Mutating a minibinder against a Bacillales YggT family protein

The target is a YggT family protein from Bacillales, with this sequence: MGSTILQFGQYIFDVYYWLILIAIFGSWFPQFQSSKVGVWVYKLVEPYLNLFRRFIPPLGAIDFSPIIALFAFRFLRGFALEGLRQSLNMIGA

The starting minibinder has this sequence: SPDVKEMYKLLKEQHEEEKELDSAEFKIASTLFEISILKMLGGDNSKELKKAFKKLAKYTKDKIKSIIELAKILKKIEKLEKKDPEAEEIANN

Predicted starting complex, target first:
Amino acid sequence: MGSTILQFGQYIFDVYYWLILIAIFGSWFPQFQSSKVGVWVYKLVEPYLNLFRRFIPPLGAIDFSPIIALFAFRFLRGFALEGLRQSLNMIGA
Amino acid sequence: SPDVKEMYKLLKEQHEEEKELDSAEFKIASTLFEISILKMLGGDNSKELKKAFKKLAKYTKDKIKSIIELAKILKKIEKLEKKDPEAEEIANN
């Protein structure tokens, strides 16, 4: 049954969305950025955020790339989950 | 078949709630953008900044509500899949 794997994929994408949100919110608080939790959050999300930093240079002192990445994540999640659903259908019921 | 009709109803409810979740996520990202702009303009205690943080809290609660509702719908779908193989086939297509 493919629905369990799809549910797990949805869960993983939602956890990653929260990590991105926490990173953006945490960027306003230096204590969080240097904390053990903050370091791990940034370590997990930086690979994704850096994709957008390659195409969206900072505008003055403000890096809007993480916010743009958050907008884009909605579409990427949708495409990835649909691709997963189709792949599971190909493998079988 | 009543089970097939119920499965279509649940799948429709799932789709509608996924749209609500997507809407909440869009509003969260938009509000983070608004907050970033307001902080750039130097208004840390402005009325506008406080309103924006309240909006962020509201939309975050909306996302959580949608996640909870989706979890309920997915459990109903899983239960119906176990009960009726024809419903299971529809859910996996």
């Amino acid at each position: 049954m493919g629905s369990t794997i799809l549910q797990f994929g949805q869960y993983i994408f939602d956890v990653y969305y929260w990590l991105i949100l926490i990173a953006i919110f945490g960027s306003w608080f230096p204590q969080f950025q240097s904390s053990k939790v903050g370091v791990w959050v940034y370590k997990l999300v930086e690979p994704y955020l850096n994709l957008f930093r390659r195409f969206i240079p900072p505008l003055g002192a403000i890096d809007f790339s993480p916010i743009i990445a958050l907008f884009a994540f909605r579409f990427l999640r949708g495409f990835a989950l649909e691709g997963l659903r189709q792949s599971l259908n190909m493998i079988g019921a | 078949s009543p089970d097939v009709k119920e499965m279509y109803k649940l799948l429709k409810e799932q789709h509608e709630e996924e749209k609500e979740l997507d809407s909440a996520e869009f509003k969260i990202a938009s509000t983070l953008f608004e907050i970033s702009i307001l902080k750039m303009l130097g208004g840390d205690n402005s009325k506008e900044l406080k309103k924006a943080f309240k909006k962020l809290a509201k939309y975050t609660k909306d996302k959580i509500k949608s996640i909870i509702e989706l979890a309920k719908i997915l459990k109903k779908i899983e239960k119906l899949e176990k009960k009726d193989p024809e419903a299971e086939e529809i859910a996996n297509n």

All structures and binding effects described here are computed predictions, and none has been measured in a lab.

The first candidate is D22L/S30A/L56I/E88Y. Binder Asp22, on helix 1, forms a salt bridge with target Arg74, while Ser30, Leu56 and Glu88 only graze the target. Predicted affinity falls far below that of the starting design, which remains the incumbent (the best design so far). No reliable bound arrangement emerges, so the loss cannot be traced to any one mutation.

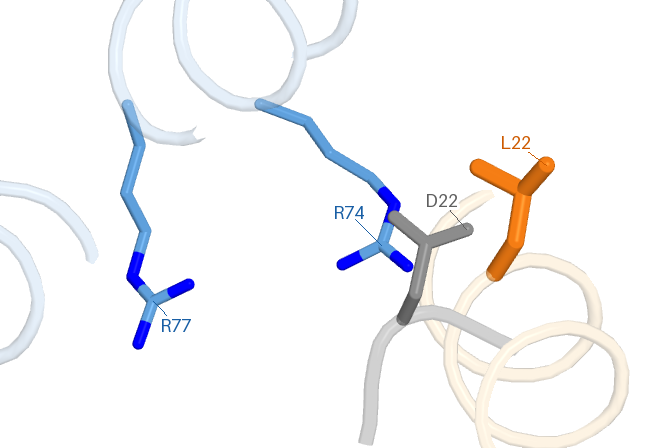
D22L beside target Arg74 and Arg77, with the old side chain in gray, the new one in orange and target residues in blue. Only one of the repeated predictions is pictured each time, with dashes for its possible hydrogen bonds; a bond that most other predictions lack is treated as absent in the text.

Next is S30R/F33H/I37L/N92Y. On helix 1, Phe33 rests against target Phe64 and Ile67, and Ile37 also meets Phe64. Binder Ser30 and Asn92 are peripheral. Upon these mutations, the complex is predicted to form far less readily, and its geometry becomes uncertain. Putting a polar histidine against a hydrophobic patch is a plausible cause, though it is not tested alone.

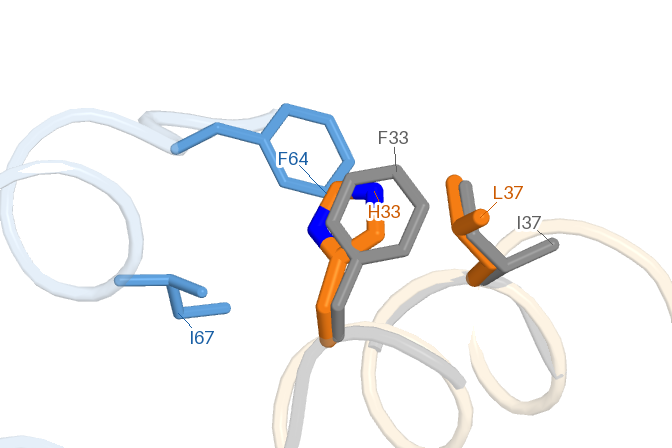
F33H and I37L with target Phe64 and Ile67.

D22W/S30I/I35M/F53P changes the partner of target Arg74, the marginal Ser30, and Ile35 and Phe53, which both lean on target Trp28. Once these mutations are made, the modelled interaction is severely undermined, with no dependable placement of the binder. Proline could disrupt helix 2 as well as remove an aromatic contact, but the other mutations may contribute.

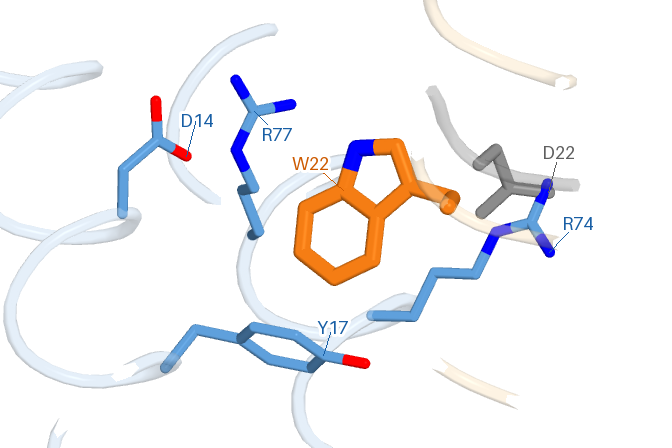
D22W with target Asp14, Tyr17, Arg74 and Arg77.

D22F alone replaces the aspartate that pairs with target Arg74. In its presence, predicted binding appears essentially unaffected, and the incumbent stays. Phe22 lies against target Phe71 and Arg74, while binder Glu25 picks up a salt bridge to Arg74 and leaves target Tyr17. The new packing and substitute charge pair probably offset what is lost, so Asp22 itself looks dispensable.

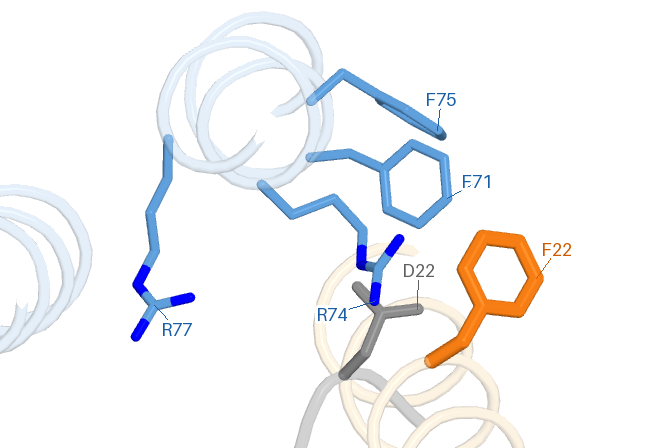
D22F with target Phe71, Arg74, Phe75 and Arg77.

In Q14S/S30L/T60Y/E81F, the helix 2 residues Thr60 and Glu81 start out touching target Trp18 and hydrogen bonding to target Ser3, respectively. Binder Gln14 and Ser30 make little or no contact. As a result of these mutations, much of the predicted affinity is lost. The binder cannot be placed with confidence. Tyrosine might crowd Trp18, but that is only a guess.

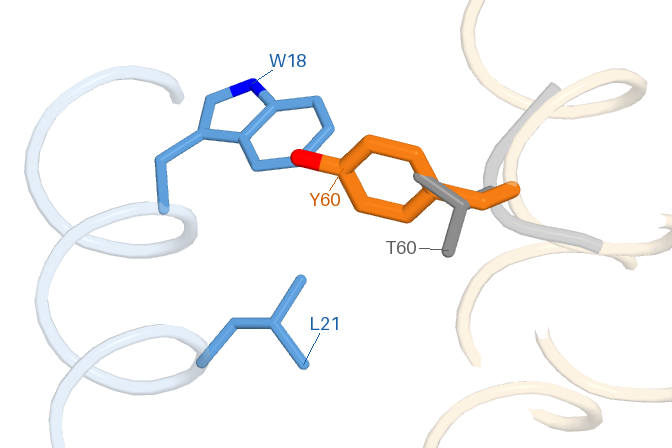
T60Y with target Trp18 and Leu21.

K63W alters a helix 2 lysine that forms a salt bridge with target Asp14 and lies along target Tyr17 and Trp18, near the like-charged Arg77. Computed affinity shows a steep decline from the incumbent, and no clear binding mode remains. Here a single mutation is responsible. Tryptophan cannot form the charge pair, and its rigid ring may fit poorly where a flexible chain lay.

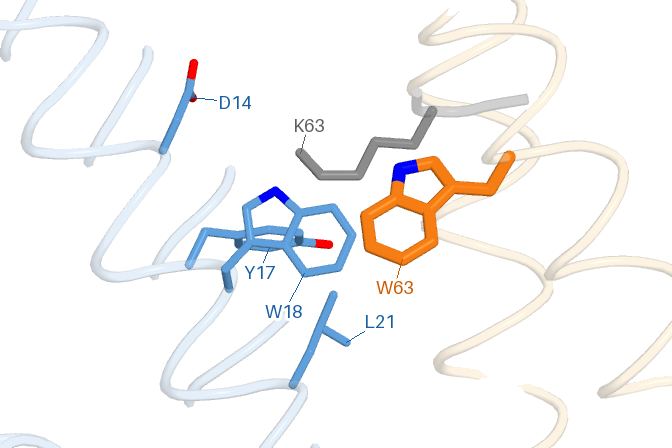
K63W with target Asp14, Tyr17, Trp18 and Leu21.

L21Y/D22F/F26D/A29T falls entirely on helix 1. Binder Leu21 has no stable contact, Asp22 pairs with target Arg74, Phe26 covers target Phe71 and Arg74, and Ala29 meets target Leu70 and Phe71. Upon these mutations, the complex is predicted to form more readily, and this candidate becomes the incumbent.

Tyr21 now hydrogen bonds to target Asp14, Phe22 rests on Arg74, Asp26 takes over the salt bridge to Arg74, and Thr29 touches Phe71. In effect the acid and the ring trade places a helical turn apart, so the arginine keeps both kinds of partner. A better geometry there or the added hydrogen bond could explain the gain, but no mutation earns the credit alone.

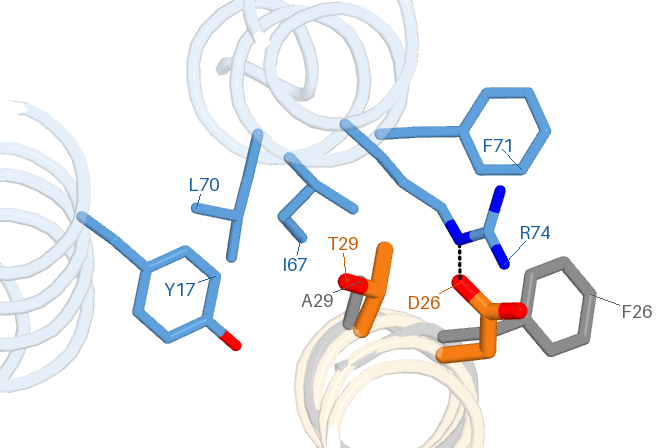
A29T and F26D with target Tyr17, Ile67, Leu70, Phe71 and Arg74.

On that new background comes K63W/I67V. Binder Lys63 still pairs with target Asp14, and binder Ile67, a turn along helix 2, touches target Trp18. Once both mutations are made, the predicted interaction is greatly weakened. There is no trustworthy complex to inspect, but the earlier result with K63W suggests that tryptophan is enough to explain it.

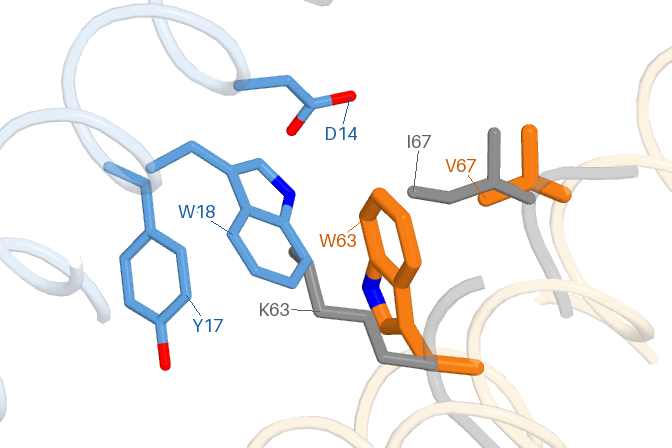
K63W and I67V with target Asp14, Tyr17 and Trp18.

K63W/L74F replaces the same lysine along with Leu74, which has no persistent target contact in this incumbent. With this pair present, modelled binding appears sharply diminished, again without a well-defined complex. Losing the lysine's contacts is the likeliest cause, so this says little about Phe74.

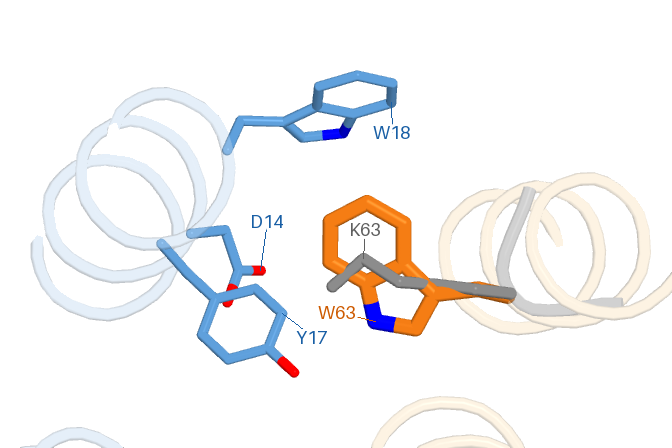
K63W with target Asp14, Tyr17 and Trp18.

L74F by itself isolates the change at that unengaged helix 2 leucine. As a result of it, predicted affinity is lost, though less than with the pair. Phe74 does reach target Gln7, so the contacts do not explain the decline.

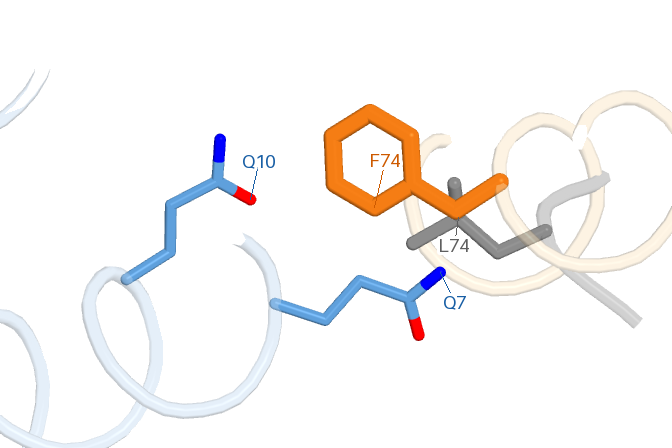
L74F with target Gln7 and Gln10.

The next candidate is E25N/L56F/I64L/E81N. Binder Glu25 lies against target Tyr17 and pairs with target Arg77, close to the like-charged Asp14. Leu56 touches target Phe25, Ile64 touches target Trp18, and Glu81 now has no steady partner. The affinity prediction is a large drop from the incumbent.

Asn25 keeps Tyr17 and adds a backbone hydrogen bond with it, but the Arg77 salt bridge is gone. Phe56 still meets Phe25, Leu64 only brushes Trp18, and Asn81 stays free. The missing charge pair and looser packing probably outweigh the gains, which include contacts from binder Thr29 to target Tyr17 and Leu70.

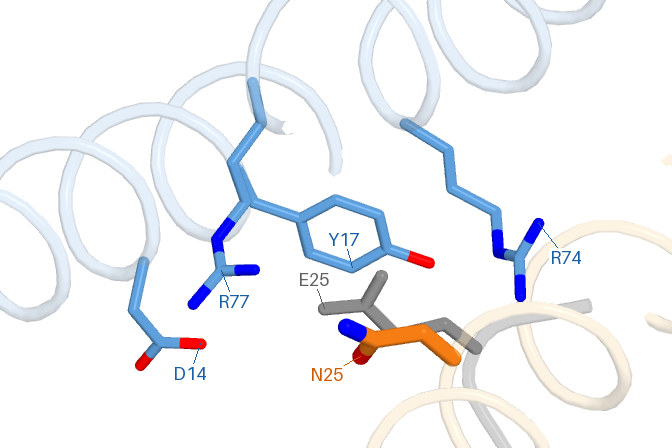
E25N with target Asp14, Tyr17, Arg74 and Arg77.

I28K/L32I/K39L/A91N reaches the hydrophobic middle of the interface. Binder Ile28 touches target Leu21, Leu32 nestles among target Leu21, Ile24, Trp28 and Ile67, and Lys39 lies along Trp28. Binder Ala91 has no regular contact. Upon these mutations, the complex is expected to form much less readily, and no convincing arrangement is found. Burying a lysine or fitting a beta-branched side chain at position 32 could each be costly.

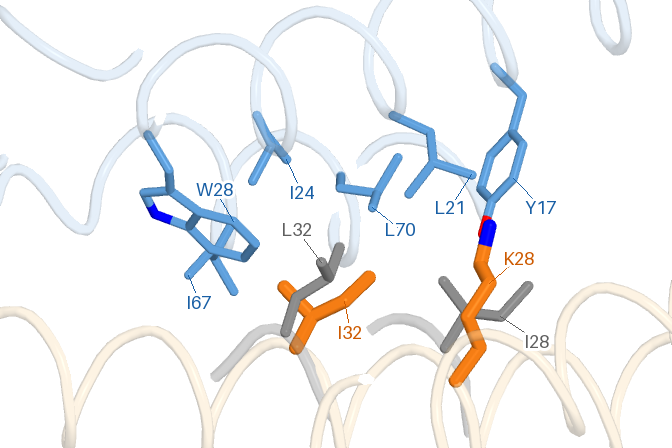
L32I and I28K with target Tyr17, Leu21, Ile24, Trp28, Ile67 and Leu70.

K75D/K82A replaces two helix 2 lysines, neither in lasting contact with the target. Once this is done, the computed interaction is undermined. The new residues make no steady contact either, so the interface offers no explanation. Altered net charge or helix stability might be involved.

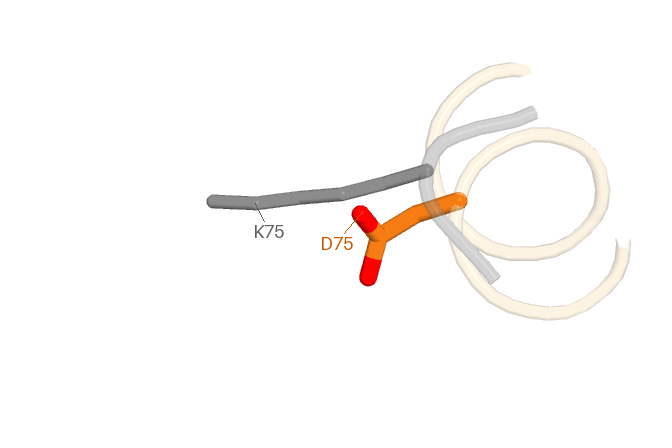
K75D, with no target residue near enough to be drawn.

K63R returns to the lysine that pairs with target Asp14 and lies on target Tyr17 and Trp18. In the presence of this mutation, predicted binding appears enhanced, and it is carried forward. Arg63 keeps the salt bridge and Tyr17 packing, gives up Trp18 and remains near target Arg77. Elsewhere, binder Glu78 gains a hydrogen bond to target Gln7. Arginine preserves the charge and flexibility that tryptophan lacks, and its guanidinium group may engage Asp14 better than lysine does.

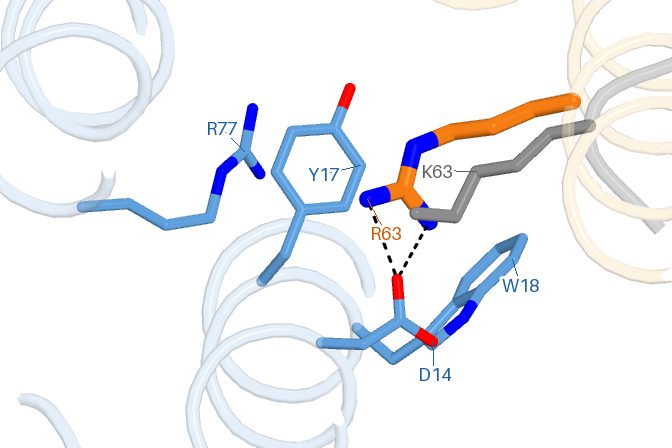
K63R with target Asp14, Tyr17, Trp18 and Arg77.

Y21R/F22Y/R63F/L74Y spans helices 1 and 2. In this incumbent, Tyr21 hydrogen bonds to target Arg77, Phe22 engages target Arg74, Arg63 pairs with target Asp14, and Leu74 touches target Gln7. As a result of these mutations, a great deal of predicted affinity is lost, leaving the binder's position unresolved. Phe63 cannot make the salt bridge, and Arg21 may also be repelled by Arg77.

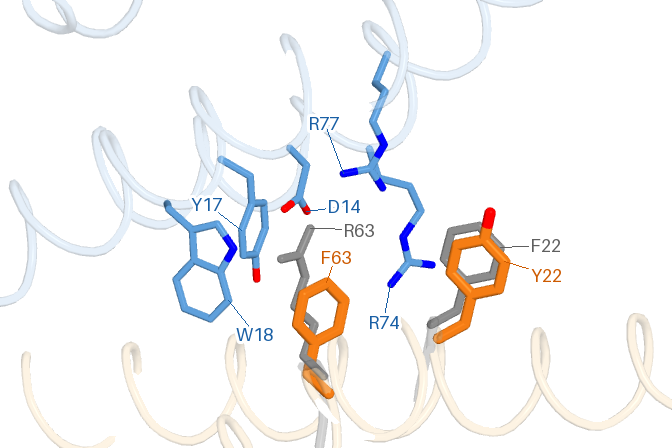
R63F and F22Y with target Asp14, Tyr17, Trp18, Arg74 and Arg77.

L32F/M40I/R63F/L74A also replaces Arg63 and Leu74, together with Leu32 in the hydrophobic middle and Met40, which touches target Ile62. Expected affinity declines drastically from the incumbent, and the new contacts cannot be read reliably. The result matches every other candidate with an aromatic residue at position 63, although Phe32 might also overfill its site.

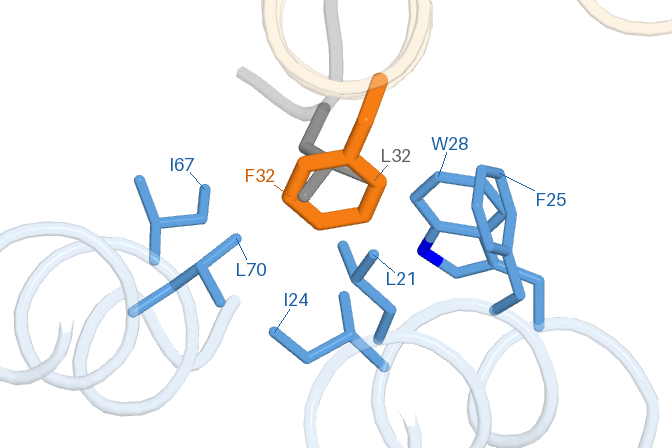
L32F with target Leu21, Ile24, Phe25, Trp28, Ile67 and Leu70.

L74F/E78N changes helix 2 residues that both meet target Gln7, Leu74 by packing and Glu78 by a hydrogen bond. Upon these mutations, the complex is predicted to form more readily, making this the new incumbent. Phe74 lies against target Gln7 and Tyr11, and Asn78 retains the hydrogen bond. Binder Ile67 also reaches Tyr11, while Tyr21 and Phe22 add packing against target Asp14 and Arg77, respectively.

Since L74F alone was unfavorable earlier, context seems to matter. The smaller, neutral Asn78 may let the ring settle onto Tyr11. However, E78N is never tested alone, and the background now includes Arg63.

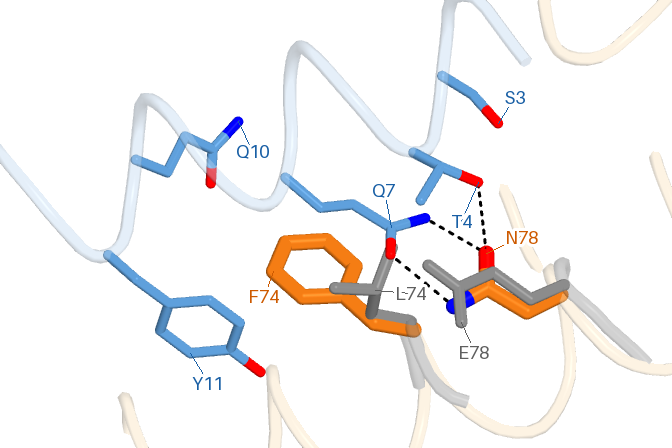
L74F and E78N with target Ser3, Thr4, Gln7, Gln10 and Tyr11.

E25W replaces the helix 1 glutamate that rests on target Tyr17 and pairs with target Arg77. Once it is made, the modelled interaction is weakened, and the incumbent stays. Trp25 spreads across target Tyr17, Phe73, Arg74 and Arg77, but the salt bridge disappears and binder Ile67 loses target Tyr11. Broader packing apparently does not replace the charge pair, which also fits the candidate containing E25N.

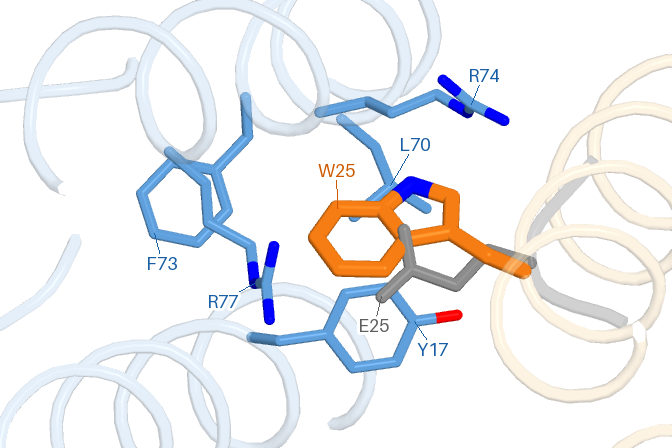
E25W with target Tyr17, Leu70, Phe73, Arg74 and Arg77.

The best design overall carries L21Y/D22F/F26D/A29T/K63R/L74F/E78N. It has a confidently modelled interface and is predicted to bind far better than the start.

Its sequence is: SPDVKEMYKLLKEQHEEEKEYFSAEDKITSTLFEISILKMLGGDNSKELKKAFKKLAKYTKDRIKSIIELAKIFKKINKLEKKDPEAEEIANN

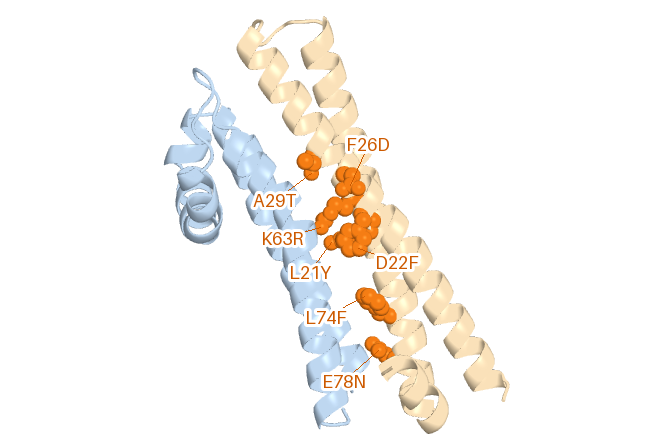
The whole final complex, with the target in pale blue, the binder in pale orange and side chains that differ from the start as orange spheres.

For this target, the predictions favor a hydrophobic core with matched charges beside it. Binder Ile28, Leu32, Ile35 and Phe53 cover the patch around target Leu21, Ile24 and Trp28, while Phe33, Ile37 and Met40 cover target Ile62, Phe64 and Ile67. Binder Thr60 and Ile64 meet target Trp18. The preferred charges are a flexible cation at binder position 63, ideally arginine, for target Asp14, a glutamate at 25 for target Arg77, and an acid with a neighboring aromatic ring for target Arg74, here Asp26 and Phe22. Binder Tyr21 near target Asp14, Thr29 on target Phe71, and Phe74 with Asn78 around target Gln7 and Tyr11 are favored as parts of combinations.

The predictions argue most clearly against aromatic residues at binder position 63 and against trading the charge of Glu25 for bulk. Polar or charged residues in the core and proline within a helix also look risky, though that evidence comes only from grouped mutations. Even the binder's Lys75 and Lys82, which make no steady contact with the target, are predicted to be better kept than swapped for aspartate and alanine.